# Reading the interface of a minibinder against a DUF6817 protein

The surface covered by the binder is a stretch of helices and connecting loops on a DUF6817 domain-containing protein from Rhodoferax sp., where hydrophobic, polar and charged side chains sit side by side. The binder has 64 residues in three helices. All structures and binding effects described here are computed, and none has been measured.

Target sequence: MLDTLARSAIDPAHTAFLQQRGTRQTAHSGHTLWAHLTGVHQILVRWGAARPLQLAGLFHSVYGTQVFATASVAKTERASVIRLIGEPAETLVWLFAHLQRPTLFETSLRSGHFVWPHIAGLPPLQSTDHPSLLQSELLALECANLVEQRTLYKFPHLSRHAQVIGMLDADGFSV

Starting binder: DEYKKIKKKIKKLLKKRAKKIFKKNGESEEDFDKAFKEFSKFLDYDFDEDPDGAIYFYSKLIKK

Backbone model:
Amino acid sequence: MLDTLARSAIDPAHTAFLQQRGTRQTAHSGHTLWAHLTGVHQILVRWGAARPLQLAGLFHSVYGTQVFATASVAKTERASVIRLIGEPAETLVWLFAHLQRPTLFETSLRSGHFVWPHIAGLPPLQSTDHPSLLQSELLALECANLVEQRTLYKFPHLSRHAQVIGMLDADGFSV
Amino acid sequence: DEYKKIKKKIKKLLKKRAKKIFKKNGESEEDFDKAFKEFSKFLDYDFDEDPDGAIYFYSKLIKK
């Protein structure tokens, strides 16, 4: 089922940028990468996420997976993404590409506090203006990503967390 | 104080909504209690660390 309102909320410039990167031709989880990205975006819209988090859902794979050498990401590429979606959304996308997911989030929920990793090139959590917002939005982004991939059920703490804040219901993504 | 009052209000609203979702999903009251206890622990951590950020995030999701 298509949600015309949610699809009409995607900026044509964002569509063009992502399509230039071959997202409609890239396979992902039995469908296209474009279908995955728009699916994650739609889930976050339904959950009532703030706009930066919605945009992070759409752009969450723009820097690829965890295959990174910190020096290999072009500064001009980040600047282009920041101009398209804004710094708050791009910060989420950048961090999401570098965190060891879903393990970081699952263990953080189990322990009751966020354990910020010590990875070269990642800023310490304490250096951000609003660390609770940052980590909670990254957590929500991972939940939406796993829901779209139909793999959230494999992670009991993430599943329970999503249910508690209303991100997941019986009629959620599958309807 | 103000942050504690706001946290308590947000928890109450989230608990009410989450209980409805768990019931709709056929979850037992024991499963809800376990899940909400775990959630509250993480929410308490968020408020202790960054109350303004926690307020923004949780209030936004409540009002969806």

Each design alters the incumbent, the best binder so far. Changes are always to the binder, and target residues are labelled as such.

## 1. A18S and K64R

Problem: A18 in helix 1 rests on target V164, and the terminal K64 lies against target W47. What do A18S and K64R do together?

Solution: The design is predicted to bind better and becomes the incumbent, carrying both changes forward. S18 and R64 keep the old contacts and add hydrogen bonds to the backbone of target V164 and W47 respectively, while R64 also reaches target G48. These additions may explain the gain, though neither change is tested alone.

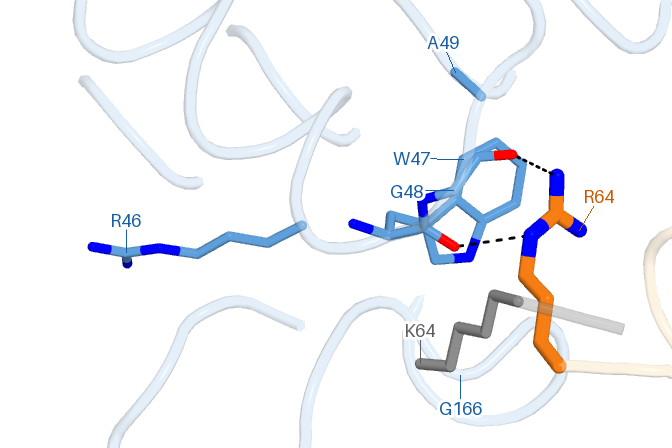
K64R beside target W47 and G48, with the old side chain gray, the new one orange and target residues blue. Dashes in these pictures mark polar contacts in a single prediction; only those that persist from model to model count as bonds in the text.

## 2. E27H and Y45M

Problem: Loop residue E27 grazes target Q163, and Y45 in helix 2 leans on target H113 and F114. How does a design with E27H and Y45M fare?

Solution: Predicted binding is about the same, so the incumbent stays. H27 remains peripheral, and M45 covers the same target residues as tyrosine. A flexible hydrophobic chain can apparently stand in for the ring here.

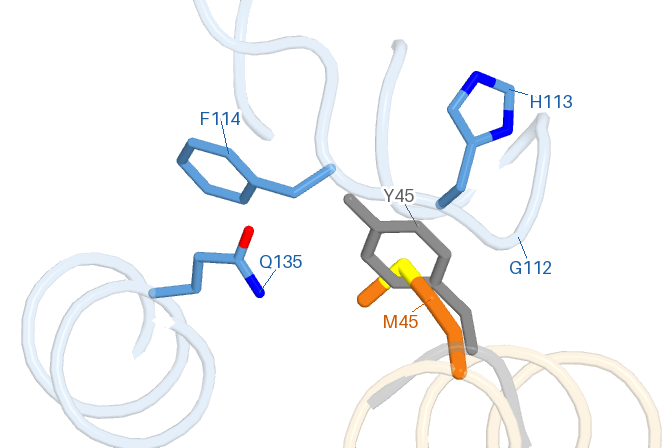
Y45M near target H113 and F114.

## 3. R17Y and R64E

Problem: R17 in helix 1 skims target V164, I165 and G166. R64 touches target W47 and G48 and bonds to the former's backbone. What follows from R17Y with R64E?

Solution: The pair is predicted to bind far worse and is discarded. The binder cannot be placed reliably, so its new contacts are unknown. Glutamate cannot donate a hydrogen bond as arginine does, and two positive charges disappear, but either change could be responsible.

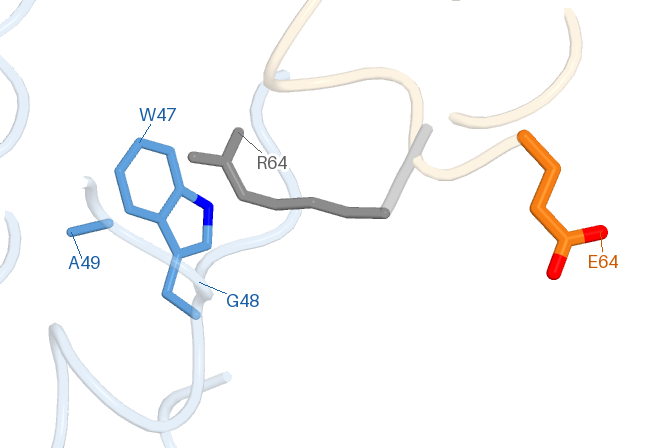
R64E laid onto the earlier design's pose, near target W47, G48 and A49.

## 4. F22T and F42Y

Problem: F22 in helix 1 covers target Q163 and V164. F42 in helix 2 nestles among target S108, L109, G112, H113, F114 and L139. What happens with F22T and F42Y?

Solution: This design is predicted to bind far worse, and the incumbent stands. T22 only brushes target Q163, Y42 loses target S108 and G112, and binder N25 loses its hydrogen bonds to the target. Uncovering target V164 is a plausible cost, although the two changes cannot be separated.

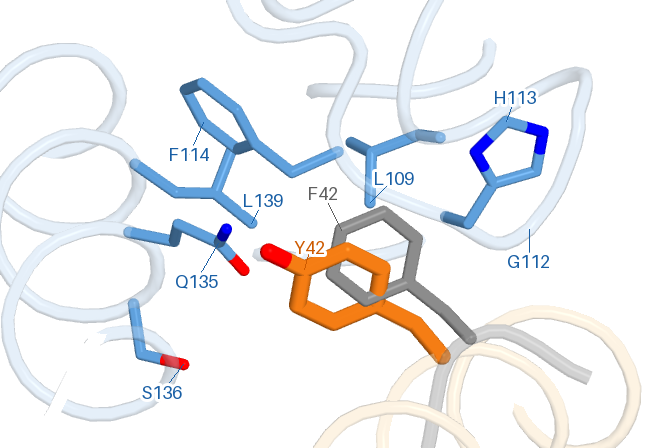
F42Y among target L109, H113, F114 and L139.

## 5. Y56F

Problem: Y56 in helix 3 sits against target L133. What is the effect of Y56F, which removes its hydroxyl?

Solution: Without the hydroxyl, the design is predicted to bind far worse and is dropped. F56 makes no lasting contact with the target, and binder E38 no longer rests on target H157. The tyrosine had no hydrogen bond to the target, so the contacts leave the size of this loss unexplained.

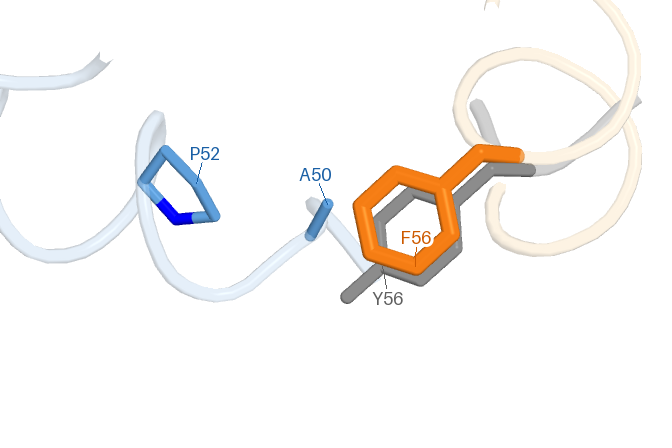
Y56F near target A50 and P52, with the old binder laid onto the new pose.

## 6. E49Y

Problem: E49 in helix 2 touches target P131 and hydrogen-bonds to target S132 and Q135. How does E49Y compare?

Solution: It is predicted to bind about as well and is not adopted. Y49 gives up those interactions and just grazes target L125, Q126 and Q135. The glutamate's bonds probably add little, perhaps because water can replace them.

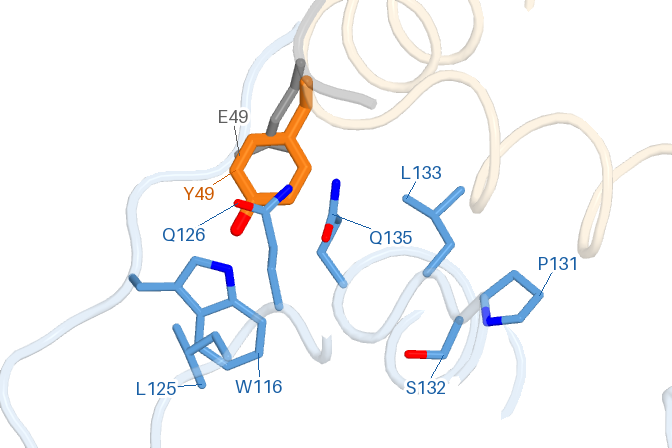
E49Y with target L125, Q126, P131 and Q135.

## 7. E38S

Problem: E38 in helix 2 lies against target L109 and H157, hydrogen-bonds to that histidine and forms a salt bridge with target R160. What does E38S do?

Solution: The serine design is predicted to bind far worse and is set aside. S38 has no persistent contact with the target. It probably lacks both the reach and the negative charge that suit this histidine and arginine pair.

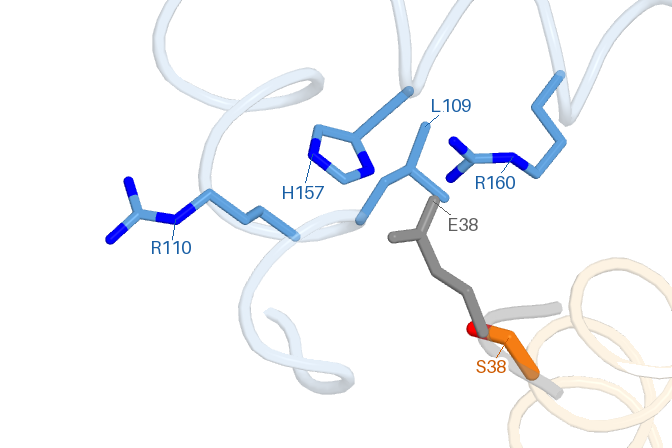
E38S facing target L109, H157 and R160.

## 8. F39Q

Problem: F39 in helix 2 presses against target H161 and V164. What comes of F39Q?

Solution: With glutamine, the binder is predicted to bind far worse, so F39 stays. Q39 keeps both neighbors and even hydrogen-bonds to target H161, but binder N25 and E38 lose hydrogen bonds elsewhere. The new polar contact seems a poor substitute for a broad hydrophobic ring beside valine.

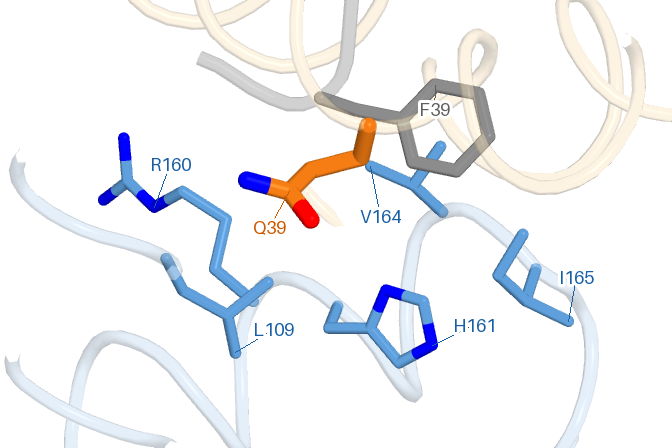
F39Q against target H161 and V164.

## 9. D46Q

Problem: D46 in helix 2 touches target S132, bonds to it through its own backbone, and hydrogen-bonds to target S136. How does D46Q fare?

Solution: This design is predicted to bind better and takes over as incumbent. Q46 preserves those interactions and adds a hydrogen bond to the backbone of target S132. The gain could come from that bond, or simply from placing a longer, uncharged side chain against the serines.

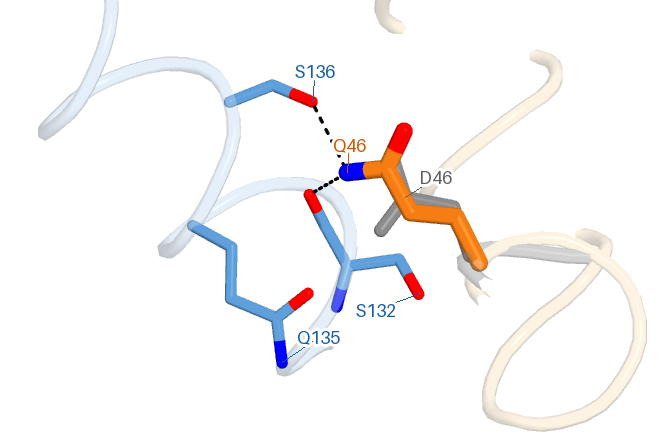
D46Q beside target S132, Q135 and S136.

## 10. L14G and N25H

Problem: In helix 1, L14 touches target V164 and N25 hydrogen-bonds to target Q163. What results from L14G with N25H?

Solution: The combination is predicted to bind worse and is not kept. G14 hardly reaches target V164, H25 has no stable target partner, and binder F22 and F36 also lose that valine. Glycine may loosen the helix and its hydrophobic cluster, but the missing asparagine bond could matter too.

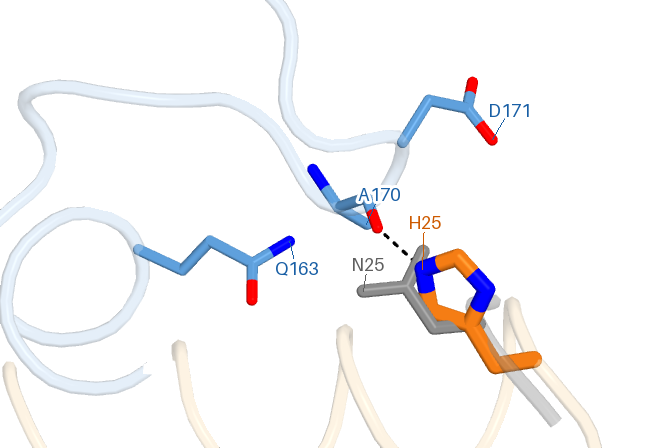
N25H near target Q163 and A170, with the old binder laid onto the new pose.

## 11. S18G and Q46L

Problem: S18 now simply rests on target V164, while Q46 touches target S132 and bonds to it and to target S136. What do S18G and Q46L do?

Solution: Predicted binding is essentially unchanged, and the incumbent remains. G18 loses contact with the target. L46 still touches target S132 and bonds to it through the binder backbone, but cannot form side-chain hydrogen bonds. Unless the changes offset each other, being uncharged may matter more at position 46 than making those bonds.

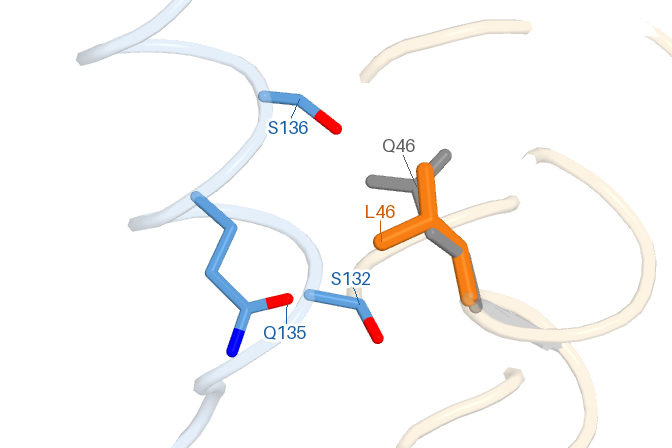
Q46L beside target S132 and S136.

## 12. E49F

Problem: E49 still meets target P131 and bonds to target S132 and Q135. What about E49F?

Solution: Phenylalanine is predicted to bind much like glutamate and is not carried forward. F49 trades the hydrogen bonds for nonpolar contact with target L125 and P131. Together with E49Y, this suggests a permissive position.

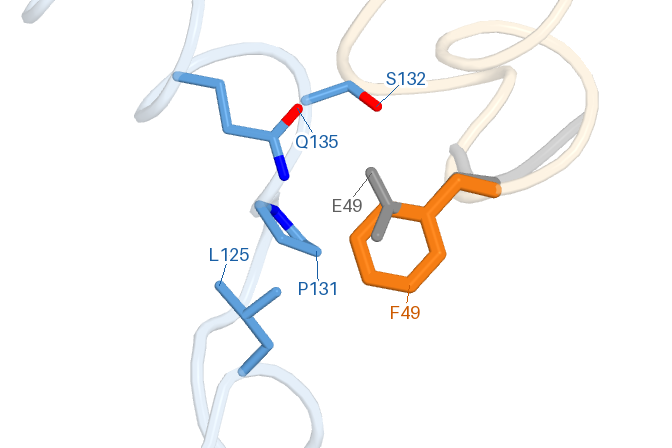
E49F near target L125 and P131.

## 13. L61N

Problem: L61 in helix 3 contacts target W47 and I165. What is the effect of L61N?

Solution: The prediction shows no clear difference in binding, so leucine stays. N61 loses target W47 but still touches target I165 and bonds to its backbone. Binder R17 and S18 also gain bonds to the nearby target backbone, which may compensate for the lost hydrophobic contact.

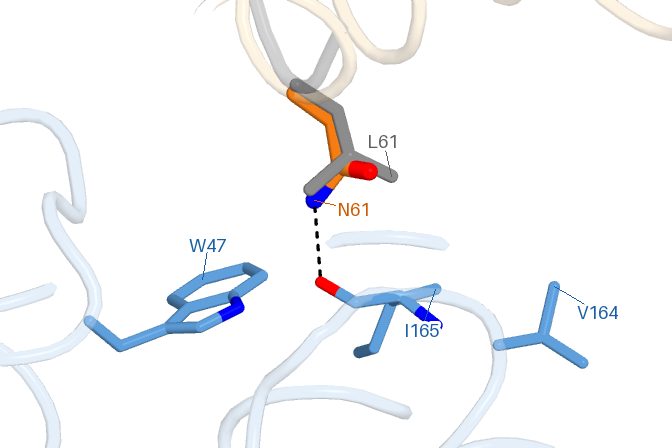
L61N with target W47, V164 and I165.

## 14. K41R and F42Y

Problem: K41 in helix 2 touches target G112, and F42 occupies the site lined by target S108, L109, G112, H113, F114 and L139. How do K41R and F42Y fare together?

Solution: They are predicted to bind on a par with the incumbent, which is retained. R41 only skims target G112. Y42 loses target S108 and F114 but hydrogen-bonds to target Q135. Tyrosine can evidently fit, which points toward F22T in design 4, although the other residues differ between these designs.

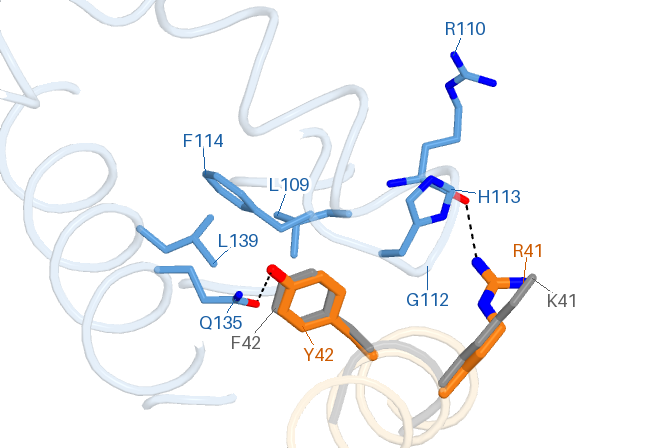
F42Y and K41R around target L109, G112, H113 and Q135.

## 15. F42Y and Y45F

Problem: F42 sits in that same site, while Y45 leans on target H113 and F114 and bonds to the latter's backbone. What happens when F42Y and Y45F move a hydroxyl from one ring to the other?

Solution: The swap is predicted to bind far worse and is rejected. The binder shifts: Y42 meets target F114, H130 and P131, F45 meets target H130, and binder E38 loses target H157 and R160. Other designs tolerate Y42 or a methionine at 45, so the combination may be at fault rather than either hydroxyl alone.

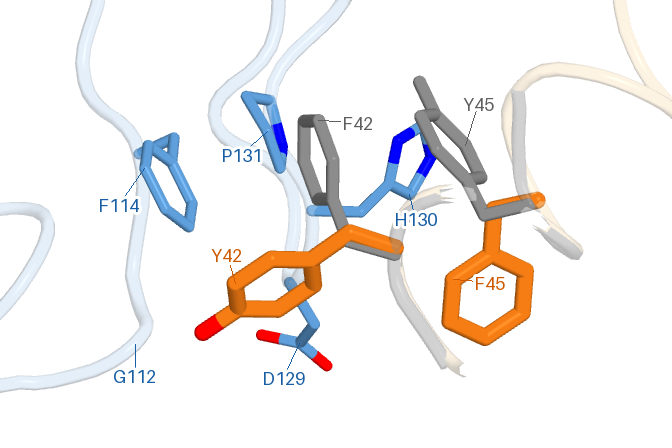
F42Y and Y45F near target F114, H130 and P131, with the old binder laid onto the new pose.

## 16. K24Y

Problem: K24 in helix 1 brushes target D169. What does K24Y do?

Solution: Predicted binding holds roughly level, and the change is not kept. Y24 rests on target S174, a contact that is probably too peripheral to matter much.

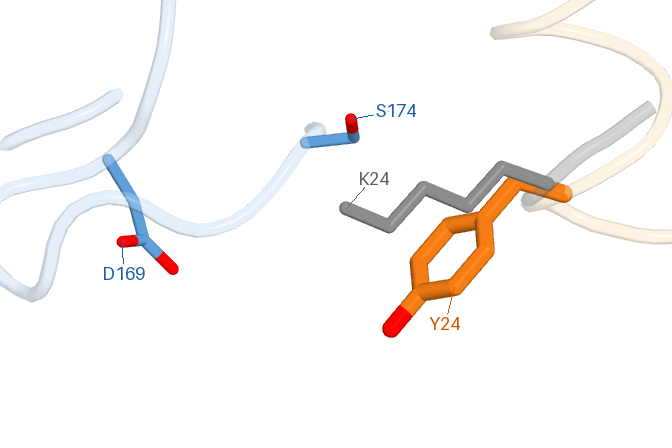
K24Y near target D169 and S174.

## 17. F42W

Problem: F42 contacts target L109, F114, L139 and their neighbors. How does the larger ring of F42W compare?

Solution: Tryptophan is predicted to bind about equally well, so phenylalanine stays. W42 keeps the same partners apart from target G112, while binder Q46 rearranges its hydrogen bonds. The site seems to accommodate extra bulk without rewarding it.

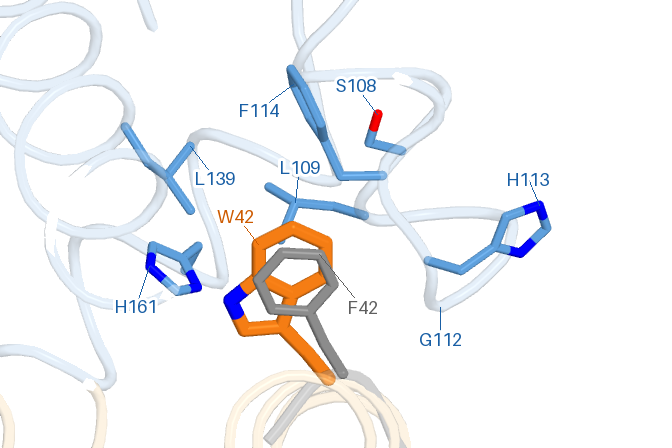
F42W among target S108, L109, H113, F114 and L139.

## 18. A54L

Problem: A54 in helix 3 lies at the fringe of target S132. What follows from A54L?

Solution: Little changes in predicted binding, and the incumbent stands. L54 merely grazes target S136, while binder L61 loses target I165 and binder R64 loses its packing against target G48. The larger side chain apparently finds no hydrophobic partner.

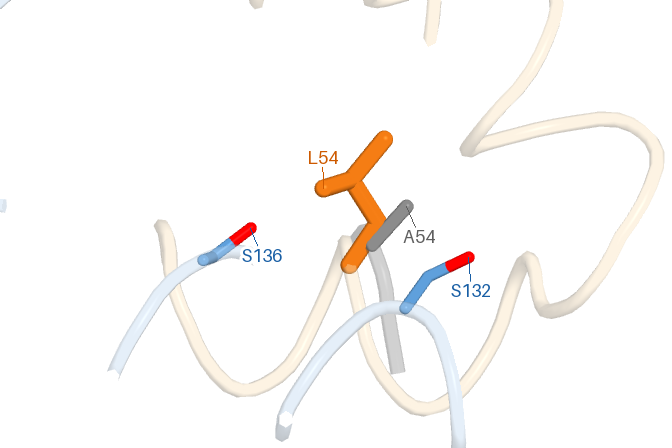
A54L near target S132 and S136.

## What this target wants

The best binder overall is design 9, carrying A18S, K64R and D46Q. It is predicted to bind far better than the starting binder, with a confidently modelled interface.

Final binder: DEYKKIKKKIKKLLKKRSKKIFKKNGESEEDFDKAFKEFSKFLDYQFDEDPDGAIYFYSKLIKR

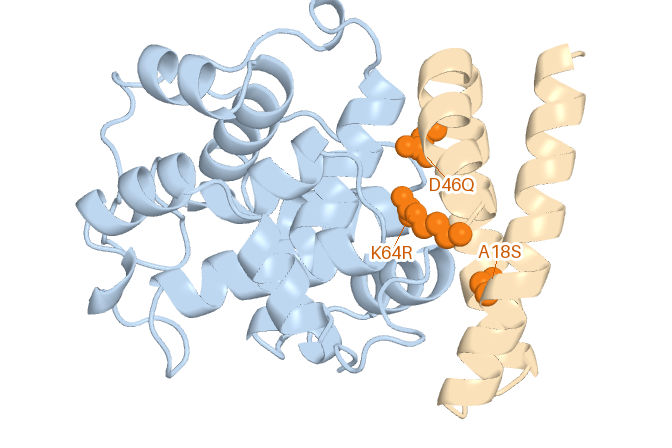
The final complex, with the target pale blue, the binder pale orange and side chains that differ from the start as orange spheres.

The predictions favor an interface centered on helix 2. Binder position 38 suits a long acidic side chain facing target H157 and R160, and position 39 a hydrophobic ring against target H161 and V164. Position 42 suits an aromatic residue near target L109 and L139, with phenylalanine or tryptophan safer than tyrosine. At 46, the predictions favor an uncharged residue such as glutamine beside target S132 and S136.

Outside that helix, they favor keeping Y56 against target L133. Paired changes give weaker support for L14 and F22 around target V164, N25 at target Q163, and R64 at target W47. Positions 24, 49, 54 and 61 tolerate the replacements tried without a predicted gain.

The changes to avoid are E38S, F39Q and Y56F, along with the pairs R17Y/R64E, F22T/F42Y, L14G/N25H and F42Y/Y45F. In these predictions, an added hydrogen bond or ring is no guarantee of improvement, and preserving the central salt bridge and hydrophobic contacts comes first.